Scientist: The surface this nanobody covers is a helix, the neighbouring strands and a loop on an OmpR/PhoB-type domain-containing protein from Actinomycetes.

The target sequence is: MHAVATVGRAKEAVGTPDAAGTLRAGGVVMDLGRRRARADGREVVLTATEFDLLSALLRRPGLVHSRERLLSQVWGHTAAAGTRTVDVHVAQVRAKLGDASPIRTVRGVGYTADA

The starting nanobody is: EVQLVESGGGLVQPGGSLRLSCAASGFGFDYIQSGWFRQAPGQEREFVAWISQEDGETYYSDSAKGRFTISRDNAKNTVYLQMNSLKPEDTGVYFCAKEYWDLRTKLGRMSWGQGTQVTVSS

Predicted structure:
């Protein structure tokens, strides 16, 4: 292993997957390659949409995502699905993660994950 | 902490009806949205119905549309789920969820009840 510049550039790319393709927030661990999630060591079964929603939040910890932004990022098309579907999916993800959930609501704005 | 208490579950025959209630208690919170989720044995919780406390807009899962009605009583901080034409596949534990705004911390959080059992069998 000889990459002094790379080692010296081990920067605060918060939300960037590690070399194994893993995102982490507290007790939540997402394996992006296998599309699997764990919460405090417990396997969590997420739908494809729920997985994409959670990964979008965890890639940018602390960033507040509007409902419209999440709808566009995760569902890809805004005309067919209203922003209410974002709220329901966030609630579903929170339910599945339980106490380990890093997701916070910012009233009037949208959702964020703990930095 | 917001505490949620569900009630109204029970055993009912197919085609029957139940009305679930979820009352919230706590001080210093505004409630933004509320809903119902259910969990059958061996499965993850699934969405059933959702309502905005602010404008009353509702949203239902495909399985709930036409059979279930969510409603609210903001004065009592209570949300209801009227379930008609119940089927065996509706069996499960029904959980109330409420999203609230903590007036002190300025953070939105979600609280869950302990669940109420609904069993639909002949």
């Amino acid at each position: 292993m000889h990459a002094v510049a790379t080692v010296g550039r081990a920067k605060e790319a918060v939300g960037t997957p590690d070399a194994a393709g893993t995102l982490r927030a507290g007790g939540v661990v997402m394996d992006l390659g296998r599309r699997r999630a764990r919460a405090d060591g417990r396997e969590v079964v997420l739908t494809a949409t729920e997985f994409d929603l959670l990964s979008a939040l965890l890639r940018r910890p602390g960033l507040v995502h509007s409902r419209e932004r999440l709808l566009s990022q995760v569902w890809g098309h805004t005309a067919a699905a209203g922003t209410r579907t974002v709220d329901v999916h966030v609630a579903q993800v929170r339910a599945k993660l339980g106490d380990a959930s890093p997701i916070r609501t910012v009233r009037g704005v949208g959702y964020t994950a703990d930095a | 902490e917001v505490q949620l208490v569900e009630s109204g579950g029970g055993l009912v025959q197919p085609g029957g009806s139940l009305r679930l209630s979820c009352a919230a208690s706590g001080f210093g919170f505004d409630y933004i949205q509320s809903g119902w989720f259910r969990q059958a044995p061996g499965q993850e919780r699934e969405f059933v119905a959702w309502i905005s406390q602010e404008d009353g807009e509702t949203y239902y899962s495909d399985s709930a549309k036409g059979r279930f009605t969510i409603s609210r009583d903001n004065a009592k901080n209570t949300v209801y789920l009227q379930m008609n034409s119940l089927k065996p596949e509706d069996t499960g534990v029904y959980f109330c969820a409420k999203e609230y705004w903590d007036l002190r911390t300025k953070l939105g959080r979600m609280s869950w009840g302990q669940g109420t059992q609904v069993t639909v069998s002949s």

What does that surface offer?

Colleague: The target's helix presents Val88, Ala91 and Ala95 among the polar Arg84, Asp87, Gln92 and Arg94. Beside it, a strand carries Arg104, Thr105 and Val106 toward Arg107 in the loop. Numbering runs sequentially along each chain, without an antibody scheme. All structures and binding effects here are computed predictions, not experimental measurements.

Scientist: What happens with Asp55→Gln and Met110→Gln in the binder? Asp55 in CDR2 grazes target Arg84, and Met110 in CDR3 rests on target Ala91 and Arg94.

Colleague: The mutant ranks about level with the start, which stays in place. Gln55 has no lasting contact, while Gln110 keeps the packing and hydrogen-bonds to the backbone of target Ala91. Binder Glu44 also pairs with target Lys96. Flexible glutamine seems able to stand in for methionine.

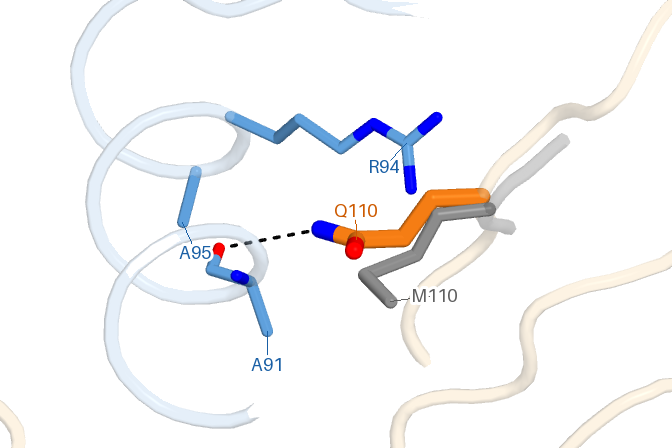
Met110→Gln beside target Ala91, Arg94 and Ala95, with the old side chain gray, the new one orange and target residues blue. Here and below, any dashes link polar atoms that lie close in one sampled model; the description keeps to bonds found in a majority of the models.

Scientist: And Glu54→Tyr with Gly108→Trp? Glu54 in CDR2 forms a salt bridge with target Arg107, and Gly108 in CDR3 hydrogen-bonds to target Thr105, backbone to backbone.

Colleague: Predicted affinity falls sharply, and no reliable pose emerges. Backbones that close probably leave little room for tryptophan, though removing the acid may also matter.

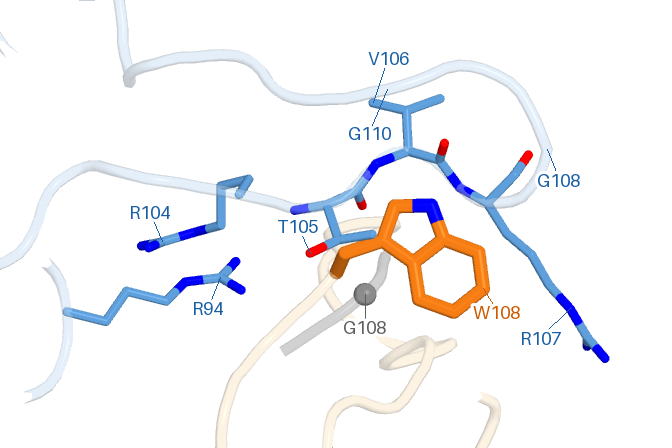
Gly108→Trp overlaid on the earlier pose, near target Arg94 and Arg104 through Arg107.

Scientist: What about Ile32→Glu with Gly108→Leu? Ile32 in CDR1 has no steady partner, and the glycine has that backbone bond.

Colleague: This ranks far below the start. Its placement is uncertain, so crowding of the target strand by leucine is only an inference.

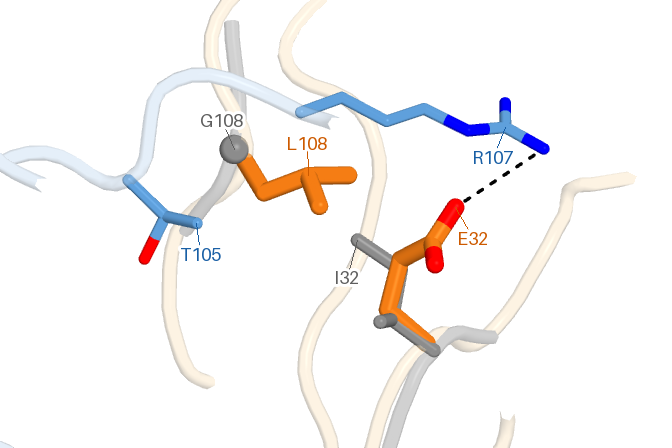
Gly108→Leu and Ile32→Glu with target Thr105 and Arg107.

Scientist: How do Glu54→Trp and Glu99→Ser fare? Glu54 pairs with target Arg107, while Glu99 in CDR3 bridges to target Arg94 and both touches and hydrogen-bonds to target Thr105.

Colleague: They are predicted to impair binding severely, leaving no dependable pose. Losing two acids against an arginine-rich surface is a plausible cause, but their effects cannot be separated.

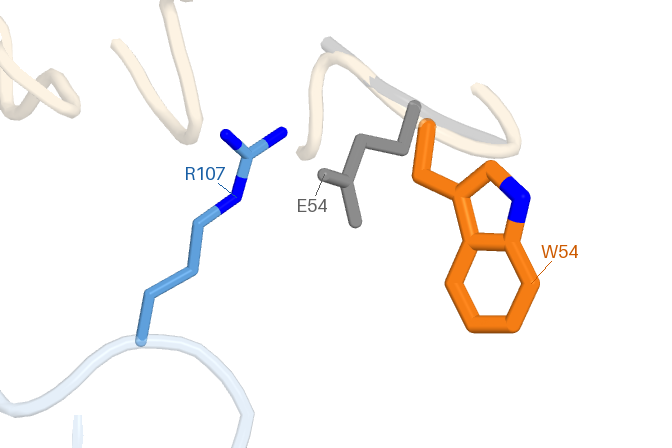
Glu54→Trp overlaid on the earlier pose, beside target Arg107.

Scientist: Suppose Ile32→Glu comes with Leu107→Thr. Ile32 lacks a stable contact, and Leu107 in CDR3 just brushes target Thr105.

Colleague: The ranking hardly moves, so neither is kept. Thr107 lies against target Arg104. Glu32 forms a salt bridge with target Arg107 as binder Glu54 loses its own, so the acids may simply trade places. Tolerance of Glu32 also points to Leu108 as the earlier problem.

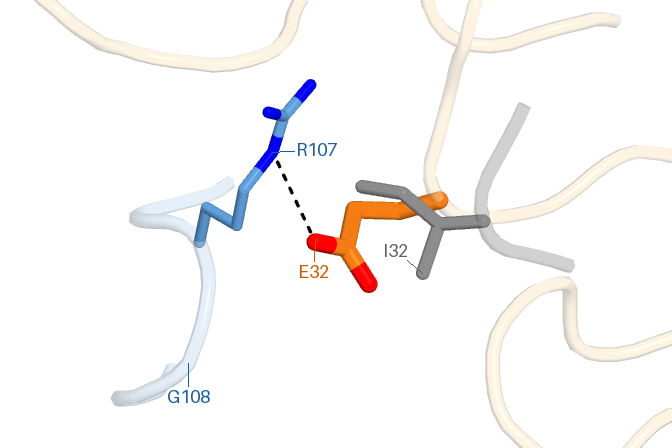
Ile32→Glu beside target Arg107 and Gly108.

Scientist: What of Tyr59→Glu with Gly108→Gln? Tyr59 in CDR2 covers target Arg84 and Val88, and Gly108 meets the target strand.

Colleague: The mutant ranks much lower and cannot be placed with confidence. Glutamine may crowd the strand, and glutamate is probably a poor cover for a nonpolar valine.

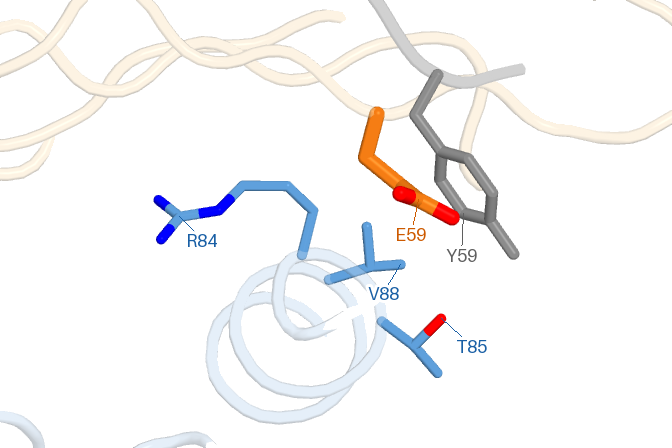
Tyr59→Glu with target Arg84, Thr85 and Val88.

Scientist: And Glu54→Asp with Trp101→Phe? Both original residues contact target Arg107, and Trp101 in CDR3 also lies on target Val106.

Colleague: Predicted affinity is essentially unchanged, and the start remains the best design so far. Asp54 keeps the salt bridge, Phe101 only skims target Arg107, and binder Asp30 stops packing there. Tryptophan's broad contact therefore looks dispensable.

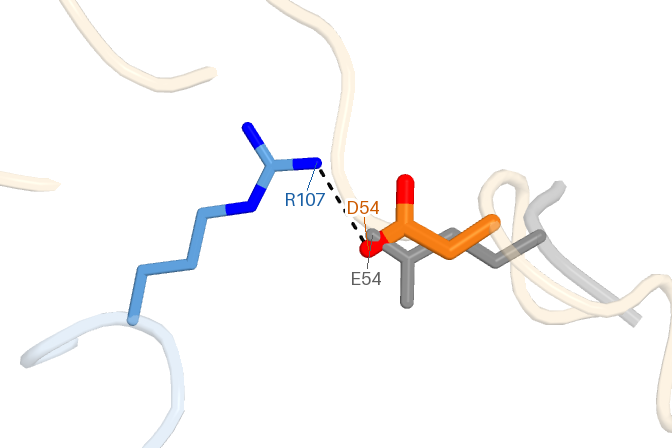
Glu54→Asp beside target Arg107.

Scientist: What do Ser52→Asn and Lys106→Gly do? Ser52 in CDR2 lightly touches target Arg84, while Lys106 in CDR3 has no regular partner.

Colleague: They rank lower, with no trustworthy pose. The original contacts do not explain it, although glycine might loosen the loop.

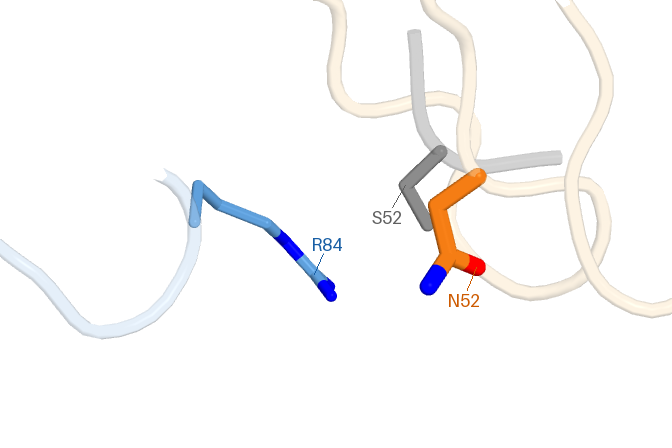
Ser52→Asn beside target Arg84.

Scientist: Take Glu54→Asp with Gly108→Glu, at the salt bridge to target Arg107 and the backbone bond to target Thr105.

Colleague: Predicted affinity drops steeply, and the pose is unresolved. Since Asp54 is tolerated alongside Phe101, suspicion falls on Glu108, whose side chain probably obstructs the close backbone approach.

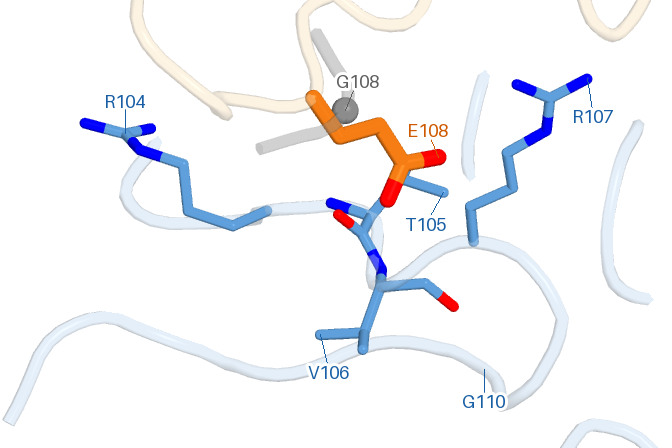
Gly108→Glu overlaid on the earlier pose, near target Arg104 through Arg107.

Scientist: How about Glu99→Asp with Trp101→Tyr? Glu99 holds target Arg94 and Thr105, and Trp101 covers target Val106 and Arg107.

Colleague: This ranks far higher and becomes the best design so far, so both mutations carry forward. Asp99 keeps the salt bridge, hydrogen bond and packing, while Tyr101 rests on target Arg107. Binder Phe47 and Arg109 gain packing against target Gln92 and Arg104, respectively. The shorter acid and smaller ring may let the surfaces settle closer, but neither earns the credit alone.

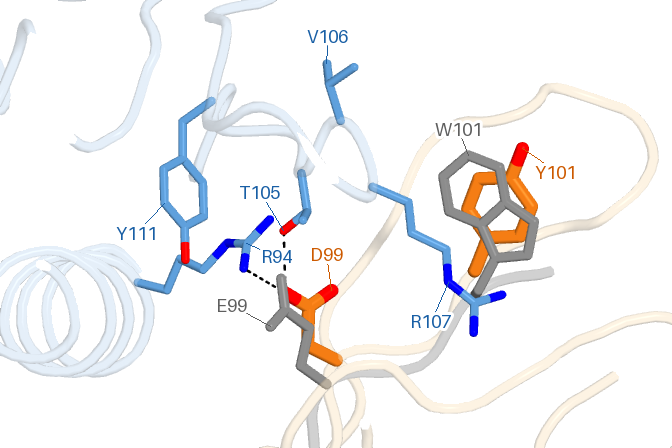
Glu99→Asp and Trp101→Tyr with target Arg94, Thr105, Val106, Arg107 and Tyr111.

Scientist: From that design, what about Asp99→Tyr and Gly108→His? Both original residues bond to target Thr105, and Asp99 also pairs with target Arg94.

Colleague: The pair is predicted to impair binding greatly, and no convincing pose remains. Two rings probably overfill this close-fitting region while removing the charge that suits the arginine.

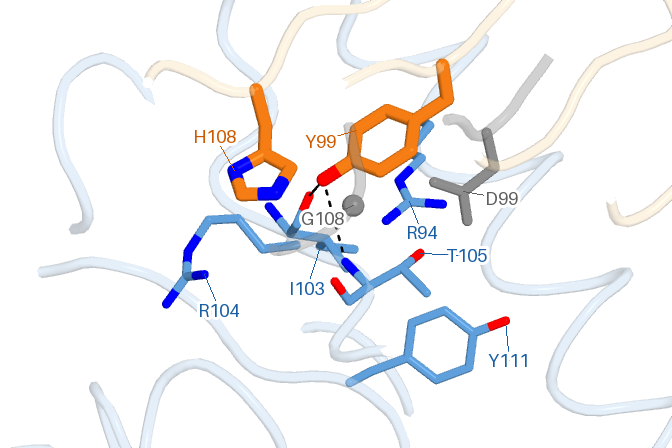
Asp99→Tyr and Gly108→His with target Arg94, Ile103, Arg104, Thr105 and Tyr111.

Scientist: And Arg104→Ala with Arg109→Thr, both in CDR3? The binder's Arg104 has no steady contact, while Arg109 lies against the target's Arg104, positive beside positive.

Colleague: They rank about the same and are not retained. Ala104 stays out of contact, Thr109 grazes target Arg94 and Arg104, and binder Gly108 gains a backbone hydrogen bond to target Arg94. Relief from repulsion may offset the lost packing.

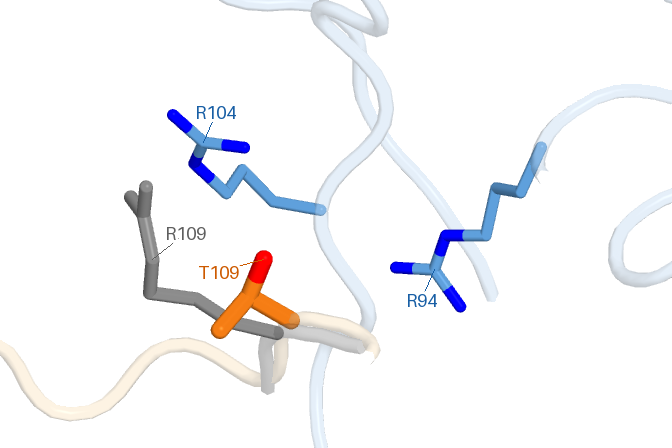
Arg109→Thr with target Arg94 and Arg104.

Scientist: What follows from Gln33→Gly with Tyr101→Trp? In this design Gln33 in CDR1 touches target Asp87 and hydrogen-bonds to target Tyr111, and Tyr101 lies on target Arg107.

Colleague: Predicted affinity falls a long way, without a credible pose. Glycine cannot supply glutamine's side-chain contacts, and restoring tryptophan may undo part of the earlier gain.

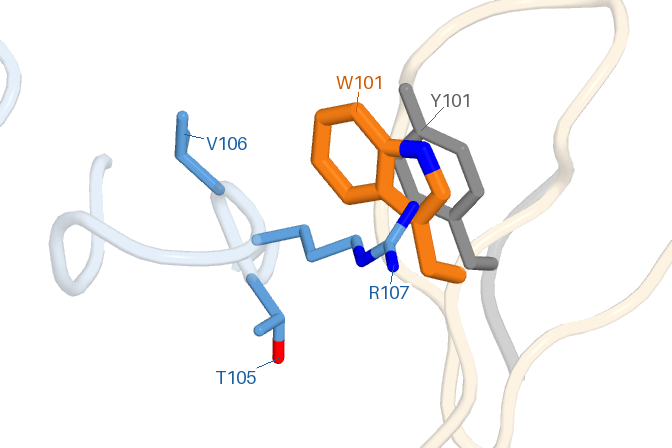
Tyr101→Trp with target Thr105, Val106 and Arg107.

Scientist: Consider Arg109→Glu and Met110→Trp. Arg109 sits against target Arg104, and Met110 against target Ala91 and Arg94.

Colleague: The mutant ranks lower. Yet Glu109 makes a salt bridge with target Arg104, Trp110 keeps both partners, and binder Trp50 gains contact with target Asp87. Those contacts do not account for the loss, though tryptophan may be too bulky to sit comfortably on the helix.

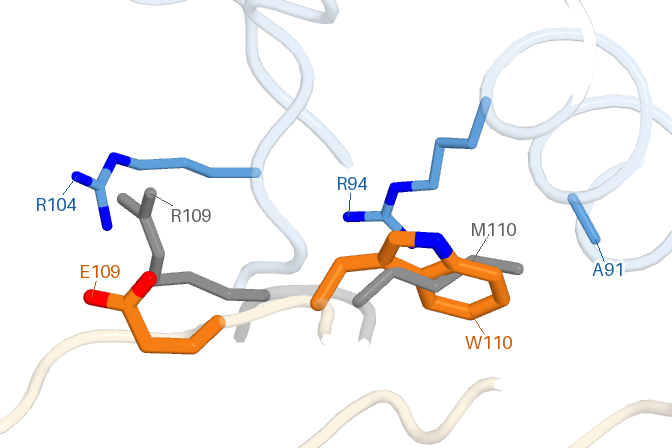
Met110→Trp and Arg109→Glu with target Ala91, Arg94 and Arg104.

Scientist: What about Ile32→Gln with Met110→Ile? Ile32 now rests on target Thr105, and Met110 spans target Ala91 and Arg94.

Colleague: That ranks far lower. Gln32 only brushes target Thr105 and Arg107, Ile110 keeps target Arg94 alone, and binder Arg109 loses its packing against target Arg104. A polar residue at 32 and a branched one at 110 may both fit less snugly.

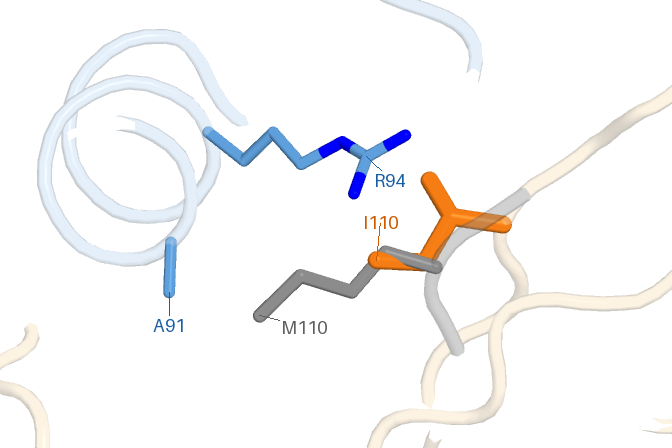
Met110→Ile with target Ala91 and Arg94.

Scientist: And Ile32→Leu with Arg109→Tyr, where the old residues touch target Thr105 and Arg104, respectively?

Colleague: Predicted affinity rises, and both enter the best design so far. Leu32 reaches target Arg107 as well as Thr105, Tyr109 lies against target Arg104, and binder Gly108 gains a backbone hydrogen bond to target Arg94. Leucine's shape could help, as could packing without like charges, but the pair does not distinguish them.

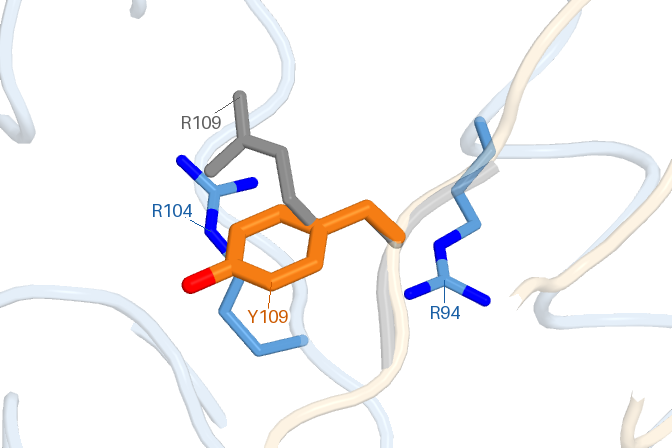
Arg109→Tyr with target Arg94 and Arg104.

Scientist: How does that design respond to Thr105→Ile with Tyr109→Arg? The binder's Thr105 in CDR3 has no persistent contact, and Tyr109 covers target Arg104.

Colleague: It ranks much lower. Ile105 finds no steady partner, and Arg109 merely grazes target Arg94. The lost packing may matter, but arginine does pack in other designs, so isoleucine may be altering the loop.

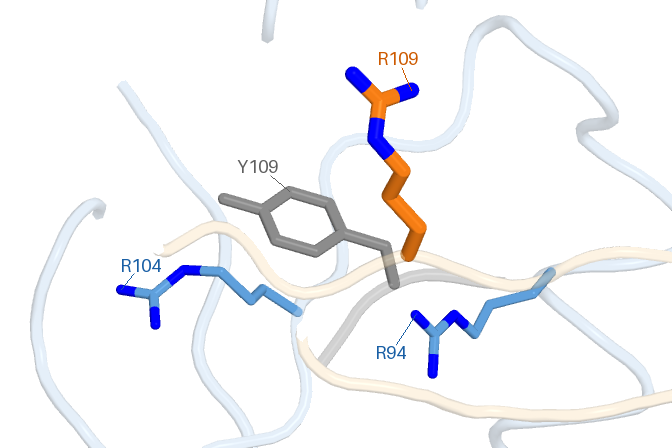
Tyr109→Arg with target Arg94 and Arg104.

Scientist: What of Glu54→Ser with Met110→Tyr? Here Glu54 only skims target Arg84 and Arg107, and Met110 leans on target Arg94.

Colleague: They are predicted to impair binding heavily. Ser54 has no stable contact, and although Tyr110 still meets target Arg94, binder Asp30, Leu32 and Leu107 lose packing against target Arg107, Thr105 and Arg104, respectively. The ring may shift the interface, with the missing acid possibly contributing.

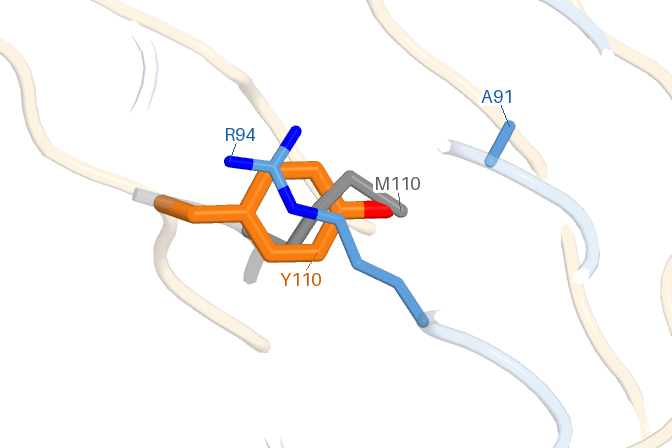
Met110→Tyr with target Ala91 and Arg94.

Scientist: And Tyr100→Val with Tyr109→Arg? Tyr100 in CDR3 has no lasting target contact, while Tyr109 rests on target Arg104.

Colleague: This pair is predicted to improve binding, and both are kept. Val100 has no steady contact either, and Arg109 lies against target Arg104 despite their like charges. The contacts leave the gain unexplained. Valine may influence loop shape, since the same Tyr109→Arg mutation fares so differently alongside Ile105.

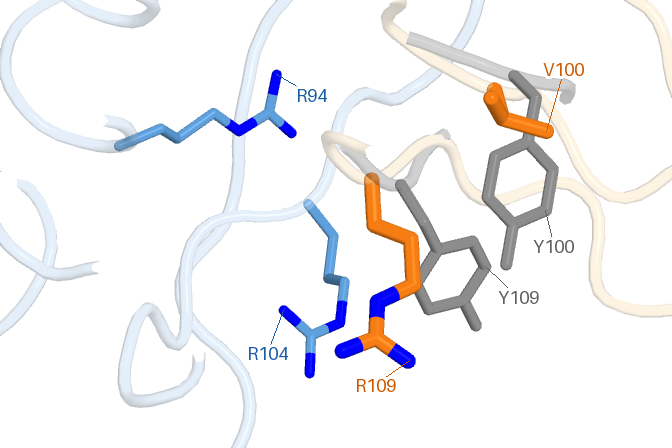
Tyr109→Arg and Tyr100→Val with target Arg94 and Arg104.

Scientist: Which design ranks highest overall?

Colleague: That one, which ranks far above the start and has a confidently predicted interface. It carries Ile32→Leu, Glu99→Asp, Tyr100→Val and Trp101→Tyr, with position 109 back to arginine.

Its sequence is: EVQLVESGGGLVQPGGSLRLSCAASGFGFDYLQSGWFRQAPGQEREFVAWISQEDGETYYSDSAKGRFTISRDNAKNTVYLQMNSLKPEDTGVYFCAKDVYDLRTKLGRMSWGQGTQVTVSS

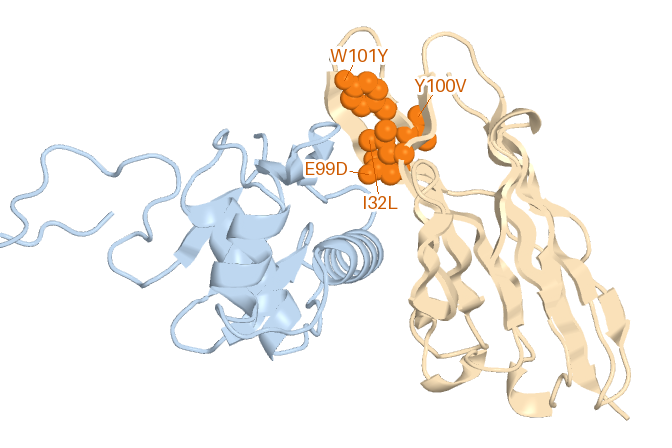
The whole final complex, with the target pale blue, the binder pale orange and side chains that differ from the start as orange spheres.

Scientist: So what does this target want from a binder?

Colleague: The predictions favor glycine at binder position 108, where the backbone bonds to target Thr105 and Arg94, and an acid at 99 facing the same residues, preferably aspartate together with Tyr101. They favor a flexible, unbranched side chain at 110, with methionine retained and glutamine tolerated. Leu32, Gln33 and Val100 belong to the preferred combination, though mutations come in pairs and individual credit is uncertain.

In the modelled complex, binder Phe37, Phe47, Trp50, Tyr59 and Trp112 cover the target helix around Val88, Ala91 and Ala95. Binder Asp30 and Glu54 pair with target Arg107, and binder Asp55 with target Arg84. Position 109 accepts several side chains depending on their company, so charge matching alone is a poor guide there.

The predictions disfavor mutants that add a side chain at 108, remove the acid at 99, or put a ring or branch at 110. They favor aromatic cover on the helix, acids near the arginines and room for CDR3 to lie close against the strand.